Target, a DUF937 domain-containing protein from Chamaesiphon: MNQLIGMLANQLGGPVMEQISQRIGADQGTTQSAVSMAVPMLLSVMGNQAATSDGADAIHQATQENDGSILDNVMEYVGNEGAANMGSSLLGQVLGGGTQNAMAETIGQRTGMDSGAATQLIGMLAPLVMGALSKSSQEQGGLDRDGIAQILGSFTGNNDLLGMAAKAIDADGDGNIAEDIGNIISKMF

Starting minibinder: SERERLEMLAEARMQHNNAETMAEYAEKMMERKPGLSEARKRRIRELAQRAVDATKREVERLL

Predicted complex (target, then binder):
Amino acid sequence: MNQLIGMLANQLGGPVMEQISQRIGADQGTTQSAVSMAVPMLLSVMGNQAATSDGADAIHQATQENDGSILDNVMEYVGNEGAANMGSSLLGQVLGGGTQNAMAETIGQRTGMDSGAATQLIGMLAPLVMGALSKSSQEQGGLDRDGIAQILGSFTGNNDLLGMAAKAIDADGDGNIAEDIGNIISKMF
Amino acid sequence: SERERLEMLAEARMQHNNAETMAEYAEKMMERKPGLSEARKRRIRELAQRAVDATKREVERLL
């Protein structure tokens, strides 16, 4: 089990899930399905961002501003009326505009969750995911930009093709992407 | 061991579900980037599908 996923799953138990469900206005079954999708998805999207120099810098800076203490009392955090807004601000800083909406639309299509509720959910989850990353970095002595990218890369690198597809979407795109993709496929086969 | 296999299977299932989720996310992001050529969109979809297929094979291997 990926250590980041395990850390977060331990914190998102039944009482926390109920509080999230109440905050976003979705039934608990839909909320659990959406959280189960959103946590790995956030890690993958952050991992894709960390594959670029500027994206890795942004995520590294965010881990320095978040010591991971949010994970010491997740129930208090998800009870905070401002939780989704804090997460949306964080996502804008590290991922840029539009990414949260694409994630929310994806969750909505796959789970039936209302797009507004999915947006709030992603916003609430983002600081928890960042906190888990920060705790993992601190446990390894405080990682630099490349170390943070490596932690996230193990999650996206569980399937190099998926990480490559997301990277190609975010790149301004020209012939070099085709060569990079070909090289990675060759190493997989 | 059986415990190790079940742990690997749980992770493989999560990775497969995430590959499917990210393939749909890729479609939404491609809608937001109007400068992408159709050839590049086709390439992204091919890679996303290969990820979905590869993660599914890993789940099946562990069953």

All structures and binding outcomes described here are computed predictions, with no laboratory measurement behind them.

## Mutant 1

The starting design is the first parent, meaning the best design so far. What happens on changing E to A at position 20, in the binder's first helix?

Prediction: Predicted binding is greatly reduced. In the parent, E20 forms a salt bridge with target R110, whereas the mutant cannot be placed reliably on the target. Alanine has neither the charge nor the reach for that pairing, which probably helps hold the helix in place.

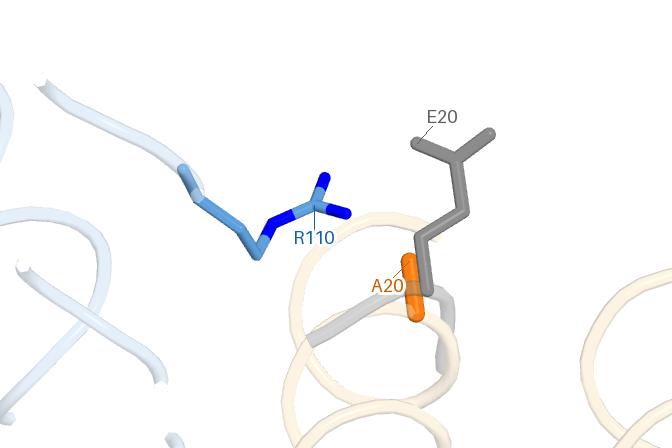
E to A at binder position 20 beside target R110, with the old side chain gray, the new one orange and the target blue. Each close-up shows one of several predicted models, with close polar atoms joined by dashes; some don't hold up in repeat predictions, and the text doesn't count them.

## Mutant 2

How does the binder fare with N to L at position 18, also in the first helix?

Prediction: It is far less likely to bind, by the model. N18 rests against target P40 and hydrogen bonds to target S44 and the backbone of M41. With leucine, no convincing complex emerges. The two side chains are similar in size, so the lost hydrogen bonds are the likely cause.

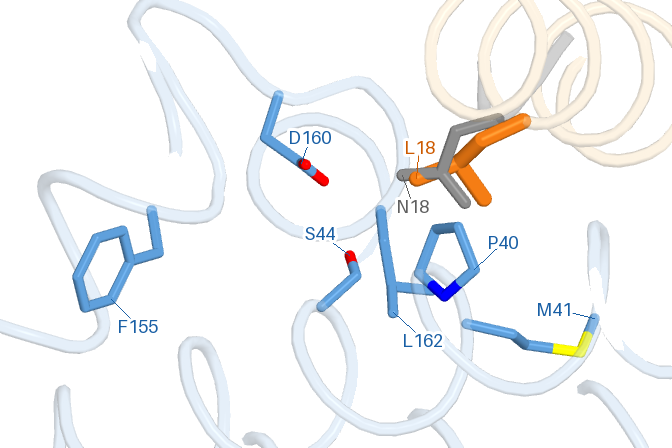
N to L at binder position 18, with target residues including P40, M41 and S44.

## Mutant 3

What about N to Q at position 18?

Prediction: This change is predicted to be strongly deleterious, and the binder has no dependable placement. Glutamine keeps the amide but adds a methylene group. Together with the leucine result, this suggests that bonding to target M41 and S44 needs a polar group at the reach of asparagine.

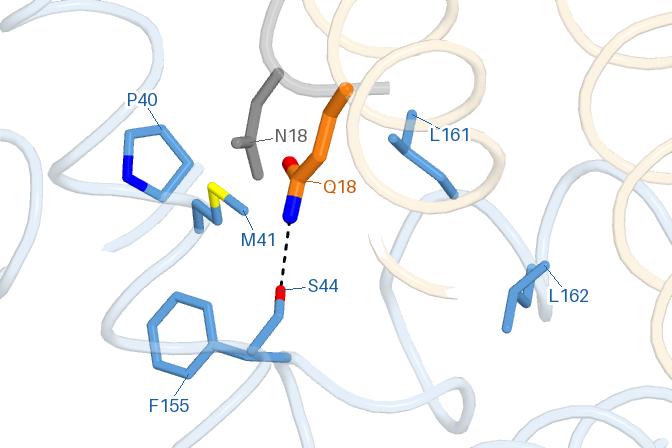
N to Q at binder position 18, with target residues including P40, M41, S44 and F155.

## Mutant 4

In the binder's second helix, what is the effect of R to H at position 50?

Prediction: The mutant is a much poorer predicted binder. R50 has no consistent target contact in the parent, yet with histidine the model cannot settle on a bound arrangement. The contacts do not explain this result.

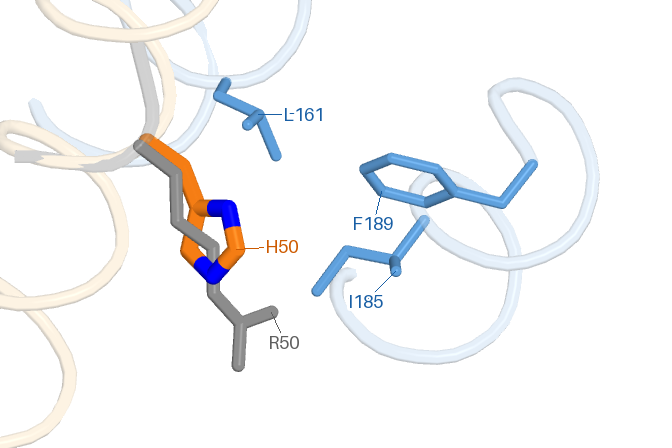
R to H at binder position 50, with target L161, I185 and F189.

## Mutant 5

What follows from A to N at position 26, in the first helix?

Prediction: Predicted binding is improved, and this mutant becomes the parent. A26 makes no lasting contact, but N26 lies against target I169. Binder M30 also gains contact with I169, while binder Y25 loses target T106. The larger side chain seems to help by filling space beside I169, since no new hydrogen bond to the target appears.

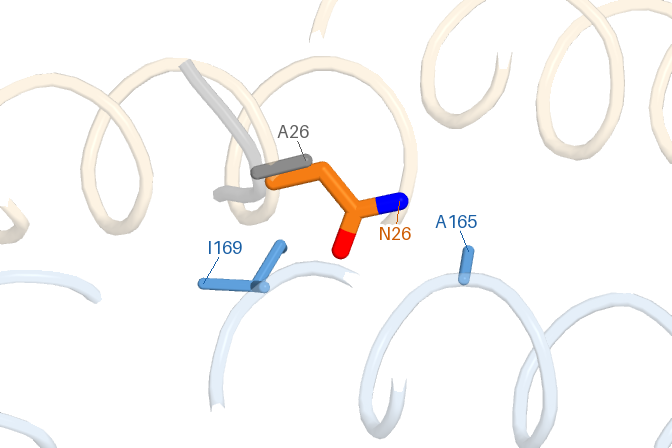
A to N at binder position 26, with target A165 and I169.

## Mutant 6

The parent now carries N26. How does it respond to two first-helix changes, M to I at position 14 and R to N at position 32?

Prediction: The pair is predicted to be highly deleterious. M14 lies against target P40 and F155, whereas the branched I14 meets target I5 instead. R32 contacts target G98, N101 and A102 and forms a salt bridge with E105, and the short, neutral N32 keeps none of this. Hydrogen bonds from binder Q15 to the target F155 backbone and from binder K28 to target Q109 also disappear. Either change, or both, could be responsible.

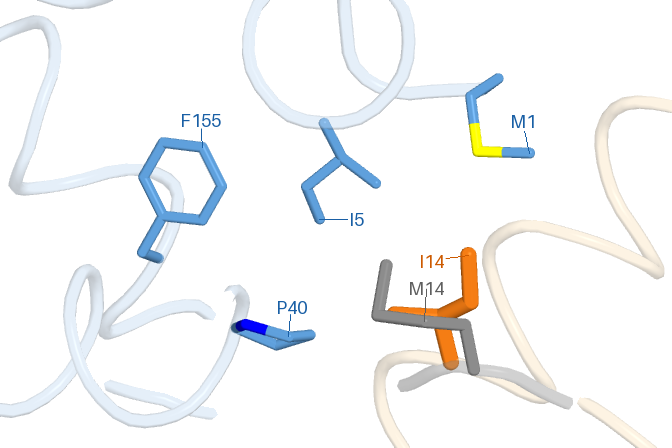
M to I at binder position 14, with target M1, I5, P40 and F155.

## Mutant 7

What if R to Y at position 32 is combined with L to E at position 47, in the second helix?

Prediction: By the model, binding is much less likely. Y32 retains only target G98 from the arginine's partners. L47 nestles against target M164, A165 and I181, while E47 has no stable contact, plausibly because a carboxylate suits this nonpolar patch poorly. The binder shifts, its M14 leaving target F155 and its M22 leaving target L162. The two effects cannot be separated here.

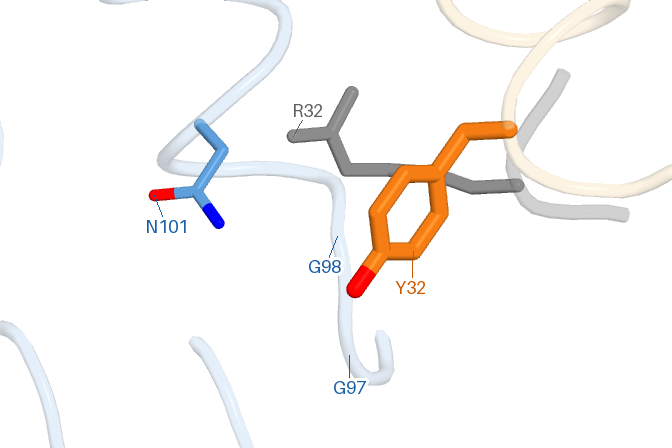
R to Y at binder position 32, with target G97, G98 and N101.

## Mutant 8

What does R to K at position 32 do on its own?

Prediction: Predicted binding is sharply reduced. K32 still touches target A102 but loses G98, N101 and the salt bridge to E105. The binder moves, its M29 losing target I169 and its R40 losing a hydrogen bond to the target A168 backbone. Positive charge alone appears insufficient, and arginine's length and broad guanidinium group probably matter.

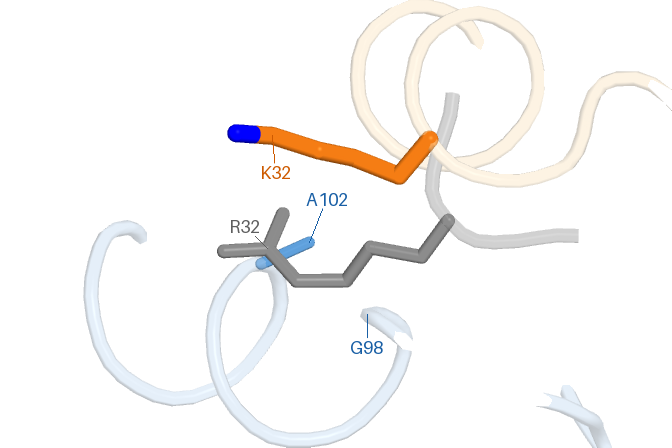
R to K at binder position 32, with target G98 and A102.

## Mutant 9

How do E to S at position 24, in the first helix, and S to K at position 37, in the connecting loop, act together?

Prediction: They give a far poorer predicted binder, with no well-defined complex. In the parent, E24 lies along target R110 and forms a salt bridge with it, while S37 has no regular target partner. Serine may be too small to cover R110, but the loop change could also contribute.

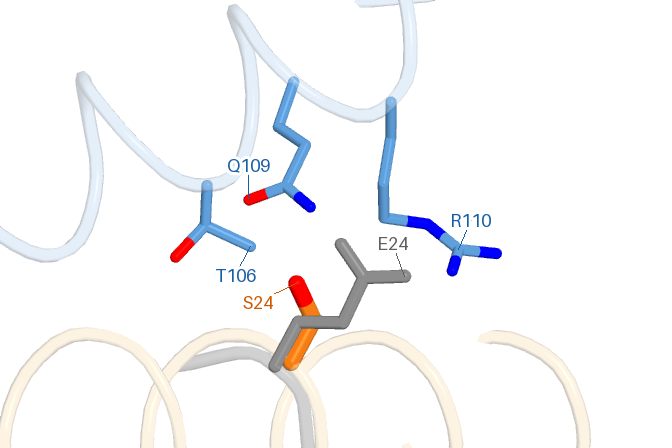
E to S at binder position 24, with target T106, Q109 and R110.

## Mutant 10

Late in the first helix, what comes of M to S at position 30?

Prediction: Predicted binding is reduced. M30 presses against target I169, which S30 only grazes. A new contact between binder K28 and target T106 does not make up the difference. A long nonpolar side chain presumably covers the isoleucine better than a small polar one.

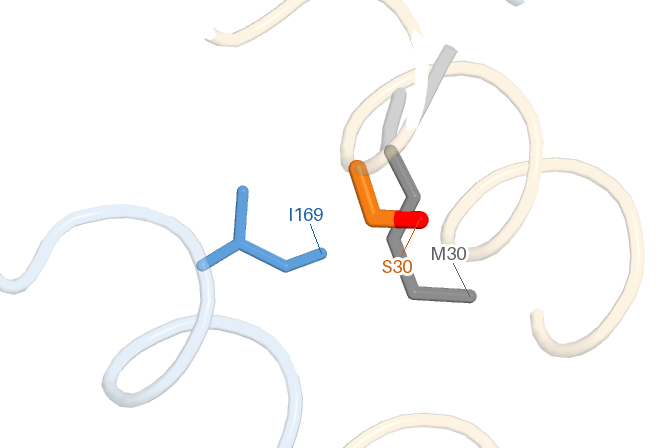
M to S at binder position 30, with target I169.

## Mutant 11

What is the outcome of K to S at position 28 with R to N at position 32, one helical turn apart?

Prediction: This mutant is far less likely to bind, according to the model, which finds no reliable placement for it. The parent's K28 contacts target A102 and E105 and hydrogen bonds to Q109, and its R32 pairs with E105. Two short, neutral replacements probably cannot span this surface, though the cost of each is unresolved.

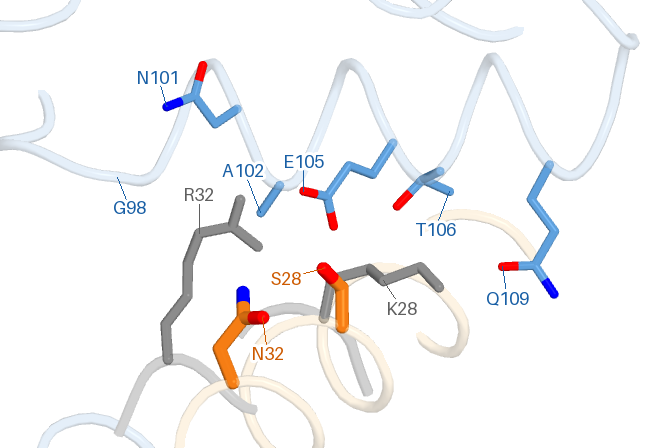
K to S at binder position 28 and R to N at position 32, with target residues including A102, E105 and Q109.

## Mutant 12

How does the first helix respond to Y to L at position 25 plus R to V at position 32?

Prediction: The combination is predicted to be severely deleterious, leaving the bound arrangement uncertain. Y25 sits among target M41, V45, T99, A102 and M103, a largely nonpolar pocket that leucine may fill less fully. Valine cannot replace the salt bridge to target E105. Since changing R32 alone is already costly, the leucine's share is unknown.

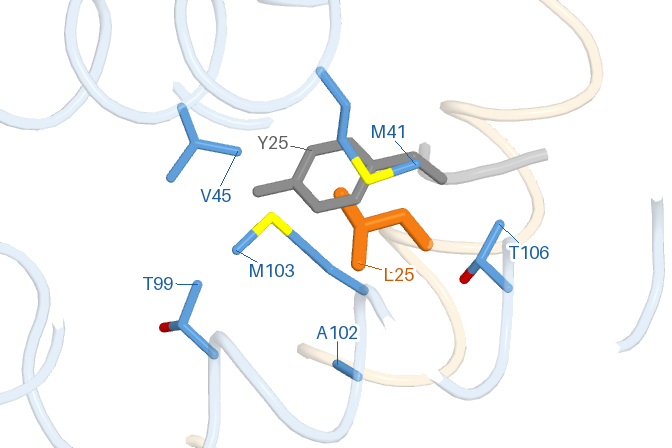
Y to L at binder position 25, with target M41, V45, T99, A102, M103 and T106.

## Mutant 13

In the binder's loop, what results from K to Q at position 33?

Prediction: Predicted binding is much reduced, and no credible complex is found. K33 contacts target D170, hydrogen bonds to its backbone and forms a salt bridge with target D172. Glutamine can donate hydrogen bonds but is neutral, suggesting that this acidic target loop favors a positive partner.

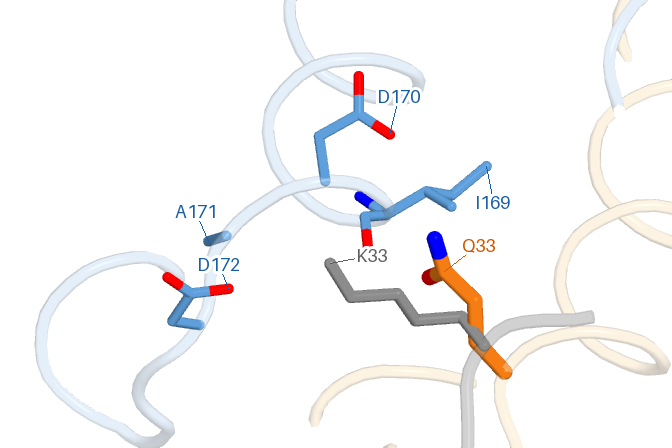
K to Q at binder position 33, with target I169, D170, A171 and D172.

## Mutant 14

What happens with R to E at position 40 and I to R at position 44, both in the second helix?

Prediction: The result is a much poorer predicted binder. R40 touches target A168 and I177 and hydrogen bonds to the A168 backbone, while I44 covers target A168 and I169. Neither replacement holds a contact, and the binder shifts, losing contacts with target F155 and L162. Reversing one charge and putting another against nonpolar residues are both plausible causes.

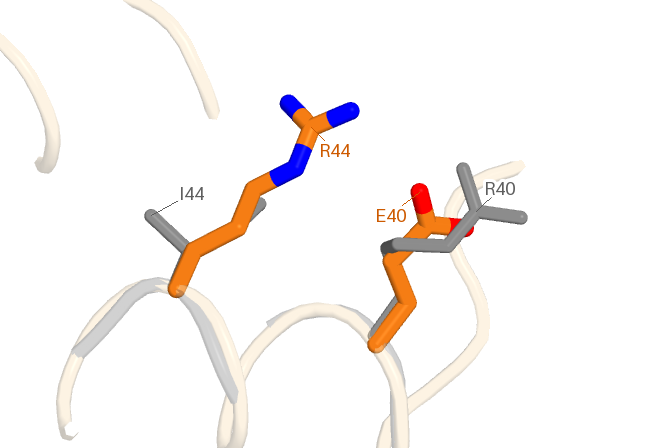
R to E at binder position 40 and I to R at position 44, with no target residues drawn.

## Mutant 15

What does the model make of R to E at position 50?

Prediction: The change is predicted to be strongly deleterious. In this parent R50 only brushes target L161 and I185, yet the mutant has no trustworthy placement. Such light contacts explain little. Both glutamate and histidine give up a full positive charge, so a longer-range electrostatic effect is possible.

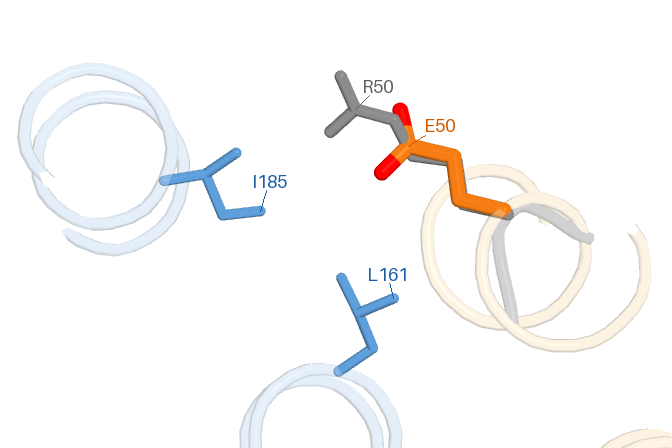
R to E at binder position 50, with target L161 and I185.

## Mutant 16

How does E to V at position 24, together with R to K at position 50, compare with the parent?

Prediction: This mutant is a better predicted binder and becomes the parent, with both changes carried forward. V24 gives up the salt bridge but lies against target T106, Q109 and R110, while K50 merely skims target L161. Binder K33 gains a salt bridge to target D170, and binder T21 stops packing against target R110. The valine's broader packing is a plausible reason for the gain, although neither change is tested alone.

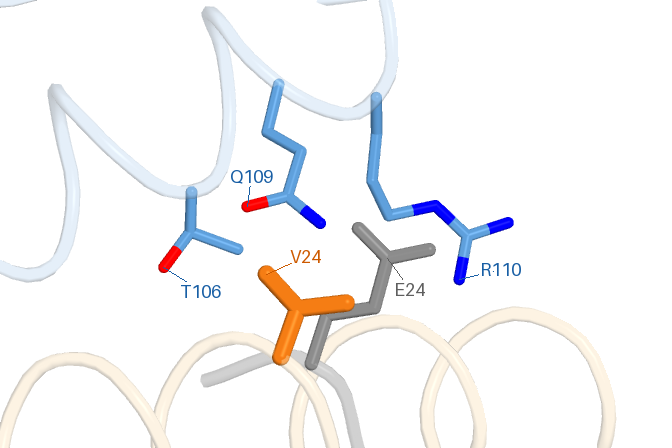
E to V at binder position 24, with target T106, Q109 and R110.

## Mutant 17

With V24, N26 and K50 in place, what is the effect of Y to F at position 25?

Prediction: Predicted binding is essentially unchanged, so the parent keeps Y25. F25 meets the same target residues: M41, V45, T99, A102, M103 and T106. Binder K33 adds a hydrogen bond to the target I169 backbone and binder R43 reaches target I181, without clear benefit. The ring appears to do the work, with little need for the hydroxyl.

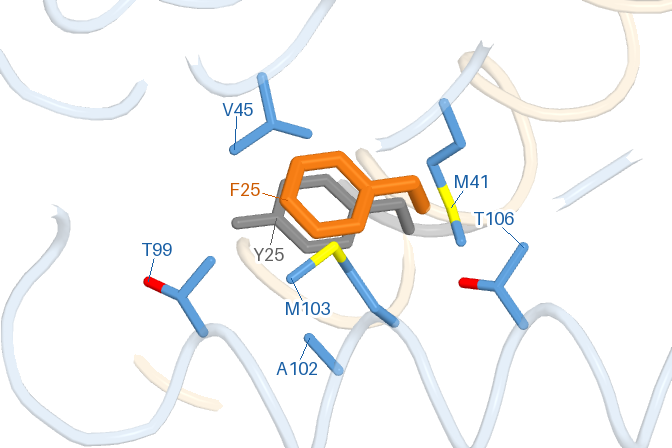
Y to F at binder position 25, with target M41, V45, T99, A102, M103 and T106.

## Mutant 18

Toward the end of the second helix, what follows from R to W at position 57?

Prediction: The change is predicted to be about neutral and is not kept. Neither side chain makes a persistent target contact, which probably explains why such different chemistry is tolerated.

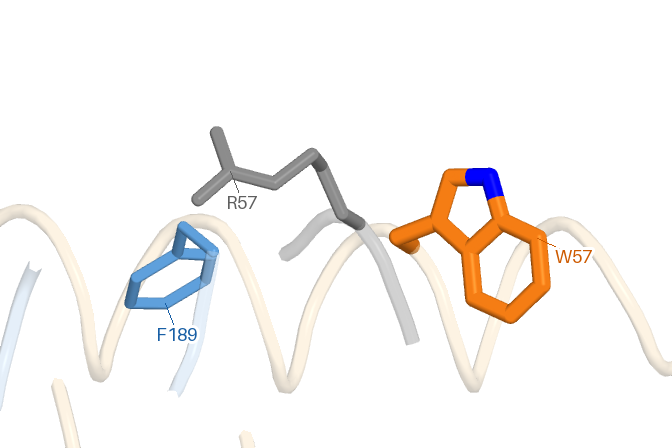
R to W at binder position 57, with target F189.

## What the predictions favor

The best design overall is mutant 16, a far better predicted binder than the start, with a confidently modelled interface. It carries E to V at position 24, A to N at position 26 and R to K at position 50.

Its sequence: SERERLEMLAEARMQHNNAETMAVYNEKMMERKPGLSEARKRRIRELAQKAVDATKREVERLL

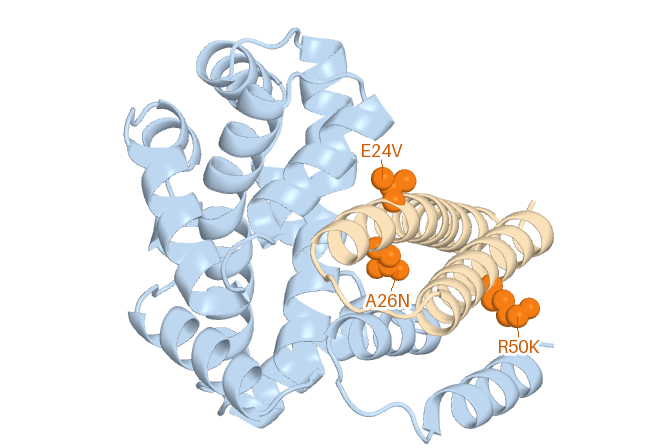
The whole final complex, with the target pale blue, the binder pale orange and side chains that differ from the start as orange spheres.

The predictions favor broad coverage of the target's nonpolar surface. An aromatic ring at binder position 25, either Y or F, fills the pocket around target M41, V45 and M103. Binder N26, M29, M30 and I44 gather around target I169, with single changes supporting asparagine over alanine at 26 and methionine over serine at 30. Nonpolar M14, V24 and L47 extend the binder's coverage, though these positions are tested only in paired changes.

The polar requirements look exacting. The model prefers binder N18 for target S44 and the M41 backbone, acidic E20 for target R110, R32 for target E105, and positive K33 for the target's acidic loop around D170. Binder R40 also reaches that loop, and R or K appears preferred at position 50 despite little direct contact.

The predictions argue against removing those charges, shortening the side chains around target I169 and, less certainly, placing charged residues at binder positions 44 and 47. Even close substitutes, Q for N at position 18 or K for R at position 32, are expected to weaken binding greatly.